Designing a minibinder against a Planctomycetota GDP-mannose pyrophosphatase

The target is GDP-mannose pyrophosphatase from Planctomycetota, possibly a single domain of it.

Target sequence: MTEPSTETVYEGRFLRIDRRGAWEYAARTNARGGVAVIALHDDGRIVLVEQHRPPVDAFVVEPPAGLSGDTDDSESLLESARRELEEETGYTARAWQRLETAYASPGMTDEAITFFLARGLTKTGKGGGVDAENITVHEVPLDDLPRWLAARGGPIDMKLYAGLFAASAAIEDESSHEHHHD

Starting binder sequence: RELTFREIKSLLLYASPEEAREAVKSQSPEEAREFLLRGGFLAALNPEVRERQPEVIEEVREIAKKD

The predicted pose of the binder on its target:
């Protein structure tokens, strides 16, 4: 069978545009994929970040997130998630659970994001990102989150919603187990 | 004992404020934190939960701070 070949139509420093059949899409030149962290305080606050995103020219609220495999091939997805959480927010966490992997926008890019749930947070650094990053950290009670987002009125990264759904499912499974059997 | 998602949802949606307050007032700080986490997800994902019992959630938040 004739299968559409993939060709690179444009290659920049950080992104290339490939074509497969009739589809043009973006791929990263130097990373295996992305990670995102749903980081929860024990009292039900979620840790979010806000930064300027040049492609949309706006400050965007997101879960902590970043790339894996761009500087160290041996870094696991979990190691990437731990690093991004600490760099962006200053938090480390004692408990980690890998959640789902999902595509960001498969009609436009091949990028996949792996989500992690992080609990048992301890502030161990200043956060705020590295290099040219200037990241603001927000700590928002989950019960206030929709009101908080609406009051800000600004754009939101959809990773927040996907992560919330995945984390809710993980926490629900935990709580439906009645606990420690006797 | 810890309350399940279903029990917390029922409390936040259908109990009177007095019944809801009574159900939570004797929680330990740890139980209150679990309530906030589970109830927080319910509130984040369900508008009806957010609107019915804000004072009870605030009381639980105060309990969770003890310790």
């Amino acid at each position: 069978m004739t299968e559409p070949s993939t060709e690179t139509v444009y290659e920049g420093r950080f992104l290339r545009i490939d074509r497969r059949g009739a589809w043009e899409y973006a791929a990263r030149t130097n990373a295996r994929g992305g990670v995102a962290v749903i980081a929860l305080h024990d009292d039900g606050r979620i840790v979010l970040v806000e930064q300027h995103r040049p492609p949309v020219d706006a400050f965007v609220v997101e879960p902590p997130a970043g790339l894996s495999g761009d500087t160290d091939d041996s870094e696991s997805l979990l190691e990437s998630a731990r690093r991004e959480l600490e760099e962006e927010t200053g938090y480390t966490a004692r408990a980690w659970q890998r959640l789902e992997t999902a595509y960001a926008s498969p009609g436009m890019t091949d990028e996949a994001i792996t989500f992690f749930l992080a609990r048992g947070l301890t502030k161990t650094g200043k956060g705020g990102g590295v290099d040219a990053e200037n990241i603001t950290v927000h700590e928002v009670p989950l019960d206030d989150l929709p009101r908080w987002l609406a009051a800000r009125g600004g754009p939101i990264d959809m990773k927040l919603y996907a992560g919330l759904f995945a984390a809710s499912a993980a926490i629900e499974d935990e709580s439906s187990h009645e606990h420690h059997h006797d | 004992r810890e309350l399940t998602f279903r029990e917390i949802k029922s409390l936040l949606l259908y109990a009177s404020p007095e019944e809801a307050r009574e159900a939570v007032k004797s929680q330990s700080p740890e139980e209150a934190r679990e309530f906030l986490l589970r109830g927080g997800f319910l509130a984040a994902l369900n508008p009806e939960v957010r609107e019915r019992q804000p004072e009870v959630i605030e009381e639980v938040r105060e309990i969770a701070k003890k310790d």

All structures and effects on binding here are computed, not measured, and may be mistaken.

Round 1 applies R33D, R38E and R61S to the starting design, the first template. The variant is predicted to bind far more weakly and has no reliable placement on the target. In the template, Arg33 of binder helix 3 lies against the target's Asp42 and Asp43, Arg38 grazes its Ile171 and Ser175, and Arg61 of helix 4 rests on its Pro141 and forms a salt bridge with its Asp143. Trading arginines for acids and a serine probably suits this acidic surface poorly.

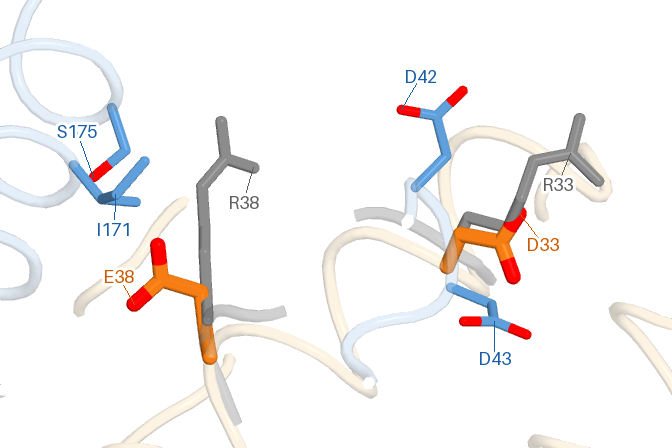
R33D and R38E laid onto the template's pose near Asp42, Asp43, Ile171 and Ser175, with old side chains gray, new ones orange and target residues blue. The close-ups each come from a single predicted structure, whose polar contacts are dashed; the discussion ignores those that don't recur across predictions.

Round 2 combines E51K and R61E, and the modelled interface deteriorates sharply, leaving no dependable pose. Binder Glu51 has no lasting contact to lose. The likelier cause is position 61, where a carboxylate replaces the arginine paired with the target's Asp143, presumably turning attraction into repulsion.

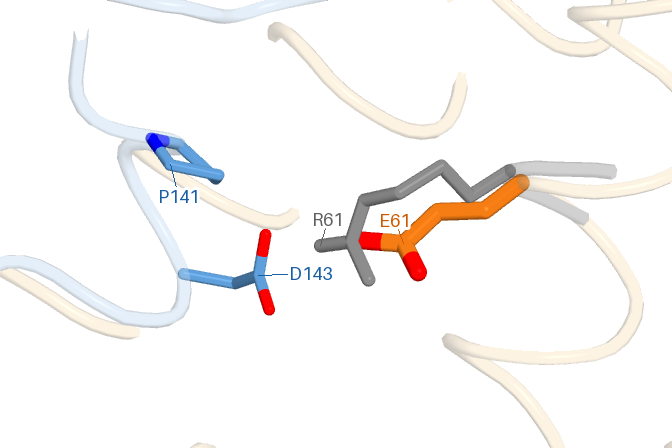
R61E superimposed on the template's pose, with the target's Pro141 and Asp143.

With L37I and L45F, both in helix 3, the round 3 design is predicted to bind much more tightly. Binder Leu45 only brushes the target's Ser168, whereas Phe45 sits firmly against both Ser168 and Leu164. Ile37 keeps leucine's contact with the target's Ile171 but not with its Leu40, and binder Arg33 leaves Asp43. The larger ring plausibly covers hydrophobic surface that leucine cannot reach, though the replacements are not tested separately. Both enter the template.

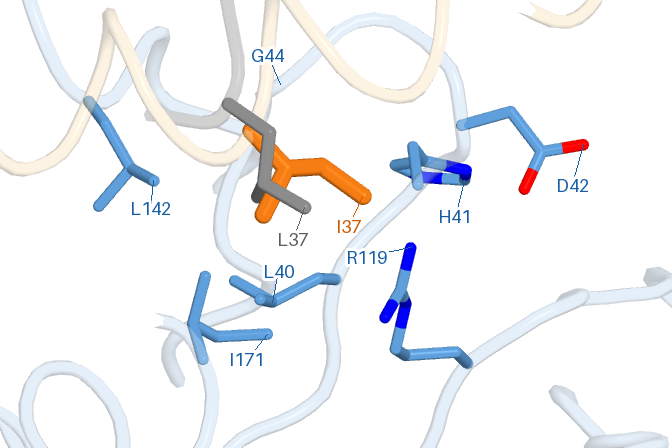
L37I among the target's Leu40, Asp42, Arg119 and Ile171.

Round 4 brings R6K, E34L, L36V and F41Y, and the modelled interface deteriorates badly. Binder Phe41 nestles among the target's Leu40, Leu142, Ala167, Ser168 and Ile171. Tyrosine reaches Leu164 and hydrogen-bonds to its backbone, but loses Leu40 and Ala167, suggesting that the hydroxyl shifts the ring in this mostly nonpolar pocket. Leu34 cannot make Glu34's salt bridge to the target's Arg119. Val36 retains the target's Asp43 and adds Gly44, while position 6 stays out of contact.

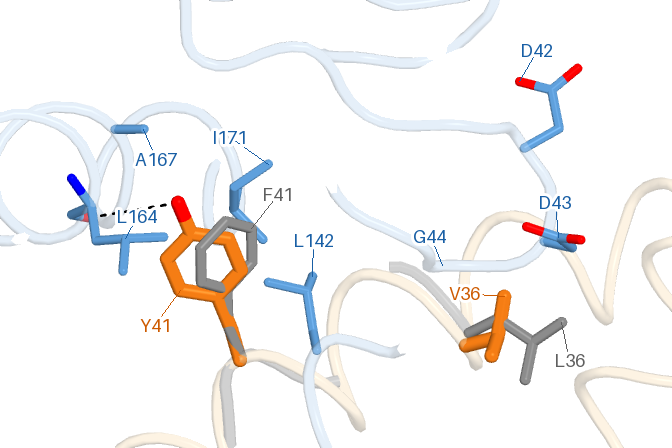
F41Y and L36V with target residues including Asp43, Gly44, Leu142, Leu164 and Ile171.

Round 5 tries F5A and F41N. The result is predicted to bind far more weakly, with no trustworthy pose. Phe5 of binder helix 1 leans on the target's Glu172, and Phe41 occupies the pocket. Alanine is much smaller and asparagine both smaller and polar, so the loss of buried aromatic surface is a reasonable explanation.

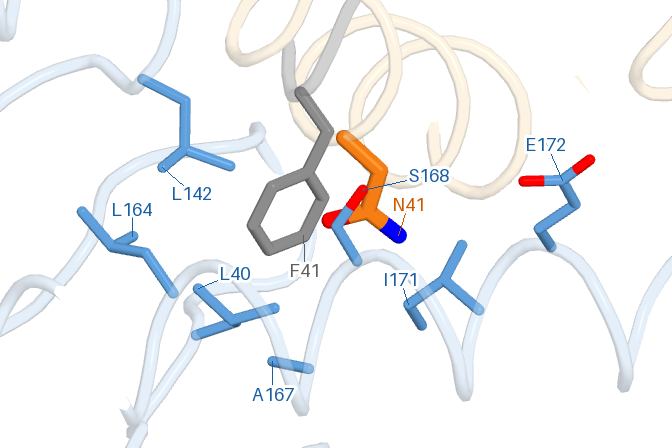
F41N laid onto the template's pose among the target's Leu40, Leu142, Ala167, Ser168 and Ile171.

In round 6, A23V, Q27L, R33T and A44L go in together, and the modelled interface improves. Binder Ala44 scarcely reaches the target's Leu142 and Pro146, but Leu44 settles against Leu145, Pro146 and Leu164, a nonpolar patch that suits a longer aliphatic chain. Thr33 stays on the target's Asp42 and adds a hydrogen bond to its backbone. Positions 23 and 27 make no steady contact. Leu44 looks the likeliest contributor, although it is never tested alone, and all four replacements are carried forward.

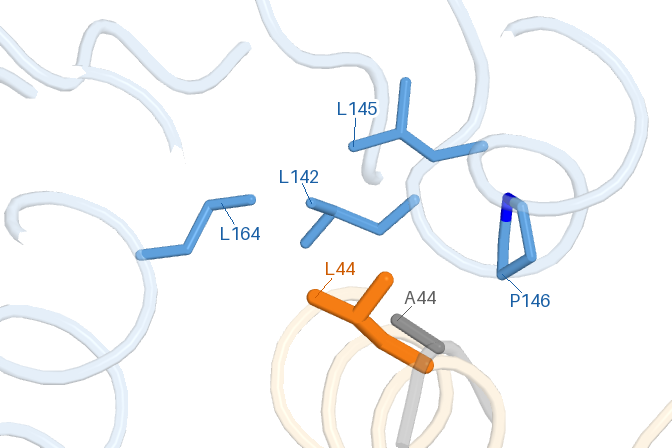
A44L beside the target's Leu142, Leu145, Pro146 and Leu164.

Round 7 alters helix 4 with R50Y and I57Q, and the design is predicted to bind much more weakly. Binder Arg50 lies on the target's Pro146, while Tyr50 lies on Asp143 instead. Gln57, like Ile57 in this template, only skims Asp143. Losing the proline contact and a positive charge near acidic residues may both matter.

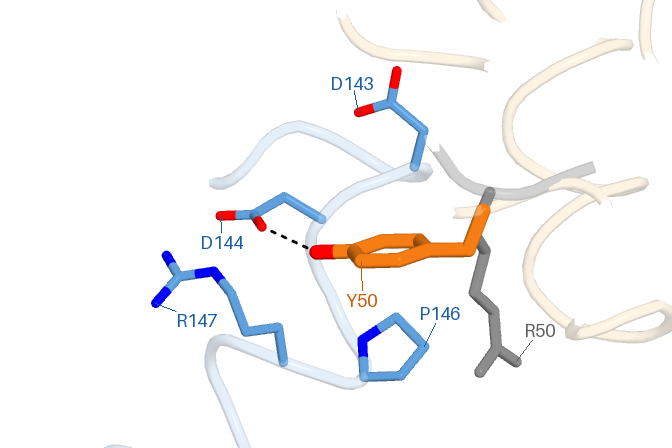
R50Y near the target's Asp143, Asp144, Pro146 and Arg147.

The modelled interface deteriorates greatly in round 8, which introduces E2H, E34Y and F45L. Binder Tyr34 gives up the salt bridge to the target's Arg119 for glancing contact with Ser175 and Glu178, and Leu45 has little of phenylalanine's hold on Ser168. There are apparent gains: His2 removes a negative charge near the target's Glu178, and binder Arg38 picks up Ile171, Glu174 and Ser175. These seem too little to offset the losses.

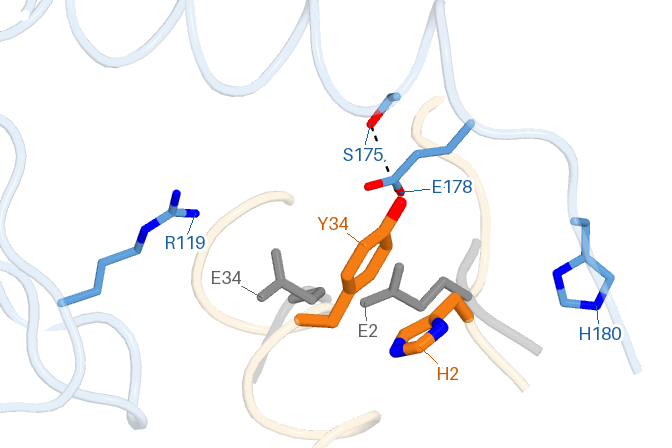
E34Y and E2H with the target's Arg119, Ser175, Glu178 and His180.

Round 9 pairs R1H with T33Y, giving a design predicted to bind far more weakly. Binder position 1 has no stable contact either way. Tyr33 still touches the target's Asp42 but lacks threonine's hydrogen bond to its backbone. The salt bridge from neighbouring Glu34 to the target's Arg119 also disappears, as does Phe5's contact with the target's Ile171, so the bulky ring may unsettle this edge of the interface.

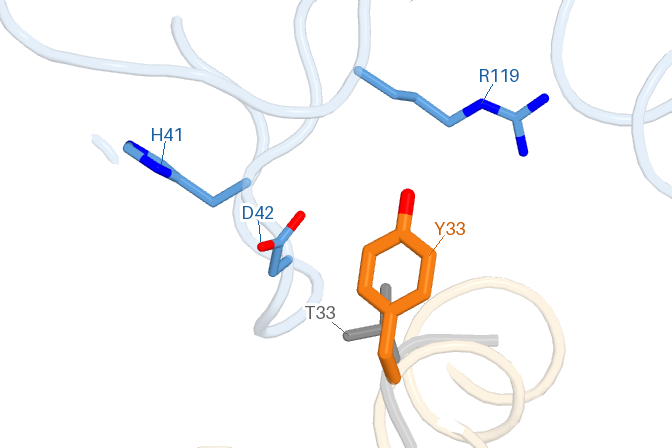
T33Y next to the target's His41, Asp42 and Arg119.

Under R1K and E34R in round 10, the modelled interface deteriorates. Position 1 again stays clear of the target. Binder Arg34 cannot pair with the target's Arg119, which bears the same charge, and makes only faint contact with Glu178. Binder Thr33 also loses its hydrogen bond. Adding positive charge apparently does not help where the local partner is itself basic.

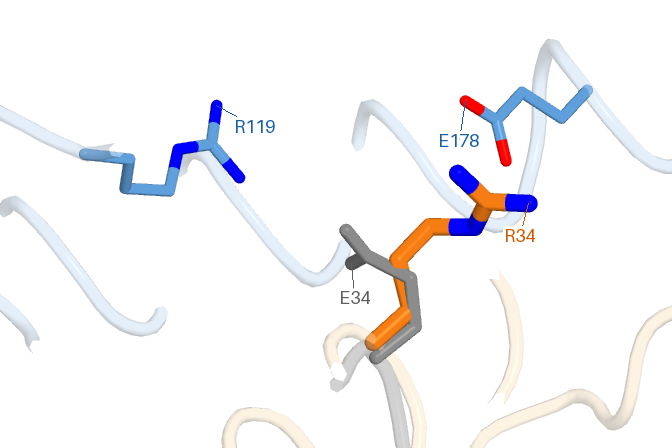
E34R with the target's Arg119 and Glu178.

Round 11 makes T33R, L42A and V49I, and the design is predicted to bind more tightly. The restored Arg33 rests on the target's Asp42 without threonine's hydrogen bond, which is evidently dispensable, and its charge may suit that acidic loop. Binder positions 42 and 49 have no steady target contact before or after. Elsewhere, Phe5 gains a backbone hydrogen bond with the target's Ser175, Ile37 regains Ile171 and Ile57 regains Asp143, while some other packing is lost. The contacts do not clearly explain the gain. This design becomes the template.

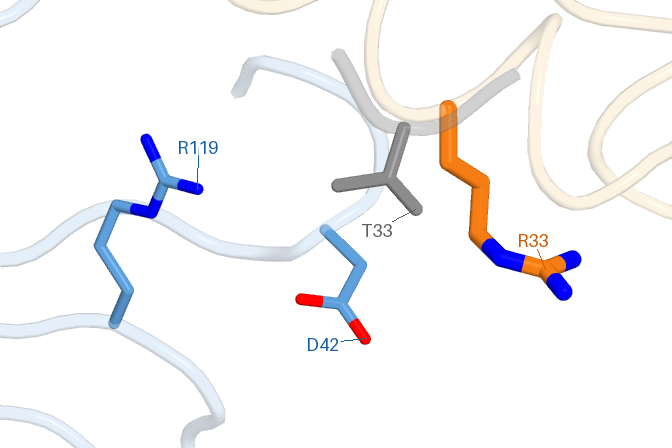
T33R with the target's Asp42 and Arg119.

Round 12 changes helix 3 by E34D, L36K, G40A and F45Y. The modelled interface deteriorates severely. Binder Lys36 does gain a salt bridge to the target's Asp143, and Ala40 meets Leu142 more fully than glycine does. However, Asp34 loses Arg119, probably because it is too short, and Tyr45 only grazes the Leu164 and Ser168 that phenylalanine covers. Any benefit from the new contacts is masked.

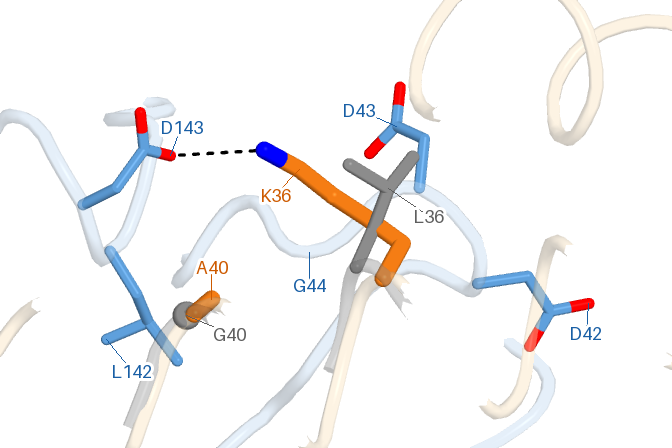
L36K and G40A near the target's Asp43, Gly44, Leu142 and Asp143.

F5M, E34D and F41Y make up round 13, and this variant is predicted to bind much more weakly. Binder Met5 keeps the target's Glu172 but not the backbone hydrogen bond with Ser175. Asp34 misses Arg119 while remaining near the target's like-charged Glu174. Tyr41 hydrogen-bonds to the target's backbone at Leu164 and Ser168, yet loses Leu40, Leu142 and Ala167, and binder Phe45 comes off Ser168. As in round 4, polar bonds seem a poor exchange for nonpolar fit.

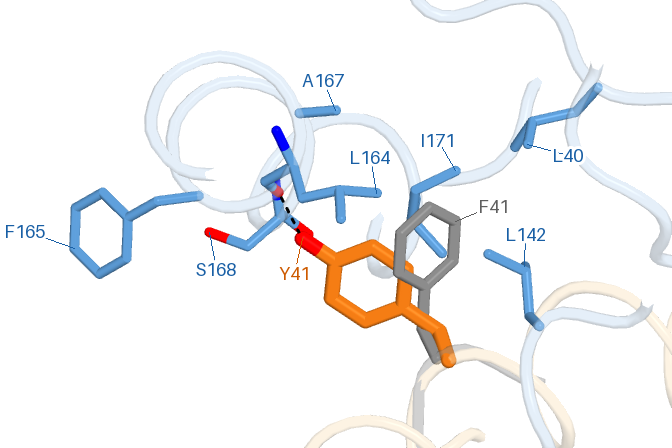
F41Y among the target's Leu40, Leu142, Leu164, Ala167, Ser168 and Ile171.

Round 14 installs L36Y, A43F and R50W. The modelled interface deteriorates drastically, and no convincing pose emerges. In the template, Leu36, Ala43 and Arg50 lie against the target's Asp43, Asp143 and Pro146 respectively. Large rings may simply not fit there, especially in place of a small alanine, but without a pose this remains a guess.

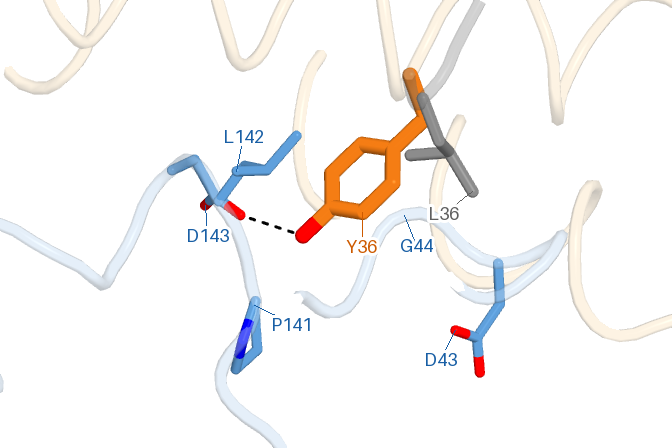
L36Y with the target's Asp43, Gly44, Pro141, Leu142 and Asp143.

The round 15 design, carrying I37L, G39A, A42L and F45L, is predicted to bind far more weakly. Binder Leu37 touches the target's Leu40 in place of isoleucine's Asp42, Arg119 and Ile171, and Leu45 loses both Leu164 and Ser168. Binder positions 39 and 42 remain out of contact. Since this undoes both round 3 replacements, it supports the value of that pair without separating them.

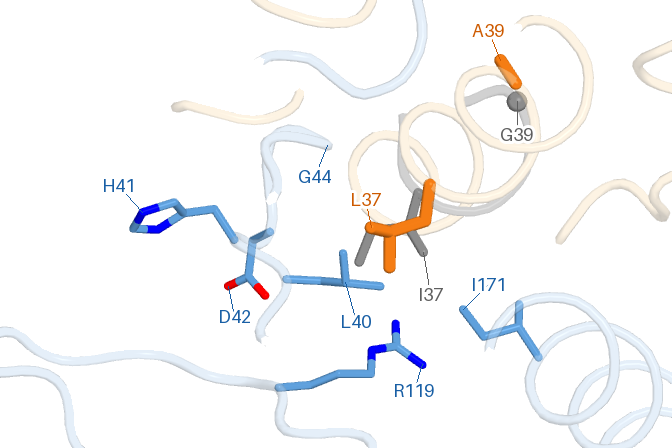
I37L and G39A with target residues including Leu40, Asp42, Arg119 and Ile171.

Round 16 tests R38M, I57V and R61P, and the modelled interface deteriorates so far that the binder has no reliable pose. In this template Arg38 lies on the target's Ser175 and pairs with its Glu178, while Ile57 and Arg61 both engage its Asp143. Neither methionine nor proline can form a salt bridge, valine has less reach, and proline may also distort helix 4.

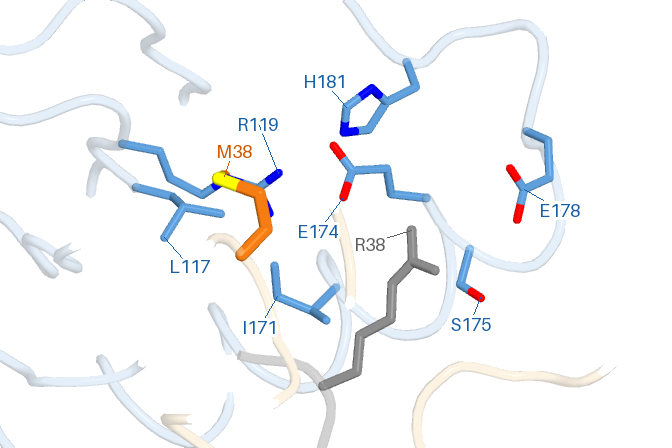
R38M overlaid on the template's pose near the target's Ile171, Glu174, Ser175 and Glu178.

With T4Y, R6H, F41Y and R61V, the round 17 variant is predicted to bind much more weakly and cannot be placed with confidence. Binder Thr4 only brushes the target's Ser175, and Arg6 has no steady partner. Suspicion falls on the hydroxyl added to pocket-filling Phe41 and on the loss of Arg61's salt bridge to the target's Asp143.

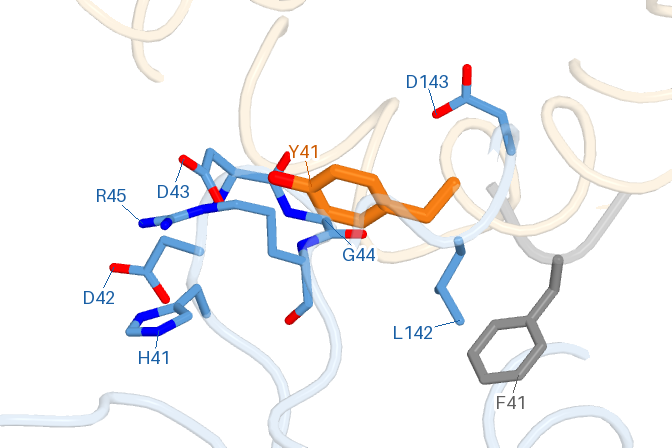
F41Y laid onto the template's pose, with target residues including Asp42, Asp43, Leu142 and Asp143.

The best design overall is that of round 11. It differs from the start by A23V, Q27L, L37I, L42A, A44L, L45F and V49I, has a confidently modelled interface, and is predicted to bind much more tightly.

Final binder sequence: RELTFREIKSLLLYASPEEAREVVKSLSPEEAREFLIRGGFAALFNPEIRERQPEVIEEVREIAKKD

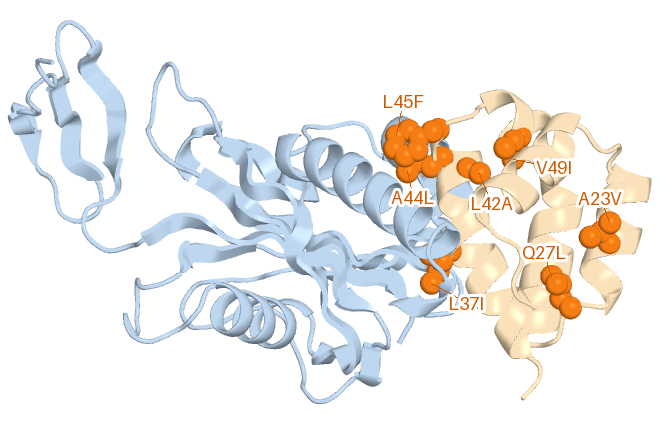
The final complex, with the target pale blue, the binder pale orange and side chains that differ from the start as orange spheres.

For this target, the predictions favor a nonpolar face on binder helix 3. Phe41 fills the pocket formed by the target's Leu40, Leu142, Ala167, Ser168 and Ile171. Around it, Ile37 meets Ile171, Leu44 covers Leu145, Pro146 and Leu164, and Phe45 covers Leu164 and Ser168. Phe5 of helix 1 adds contact with the target's Glu172.

At the rim, they favor charges matched to the local partner: binder Glu34 for the target's Arg119, Arg38 for Glu178 and Arg61 for Asp143, with Arg33 against Asp42 and Arg50 against Pro146. Every variant that loses the Glu34 salt bridge or replaces Arg61 fares worse than its template.

They disfavor tyrosine at binder positions 41 and 45, smaller side chains at 5, 41 and 45, even the conservative aspartate at 34, and aromatic rings at 33, 36, 43 and 50. Because replacements always come in groups, these preferences are inferences, firmest where the same pattern recurs.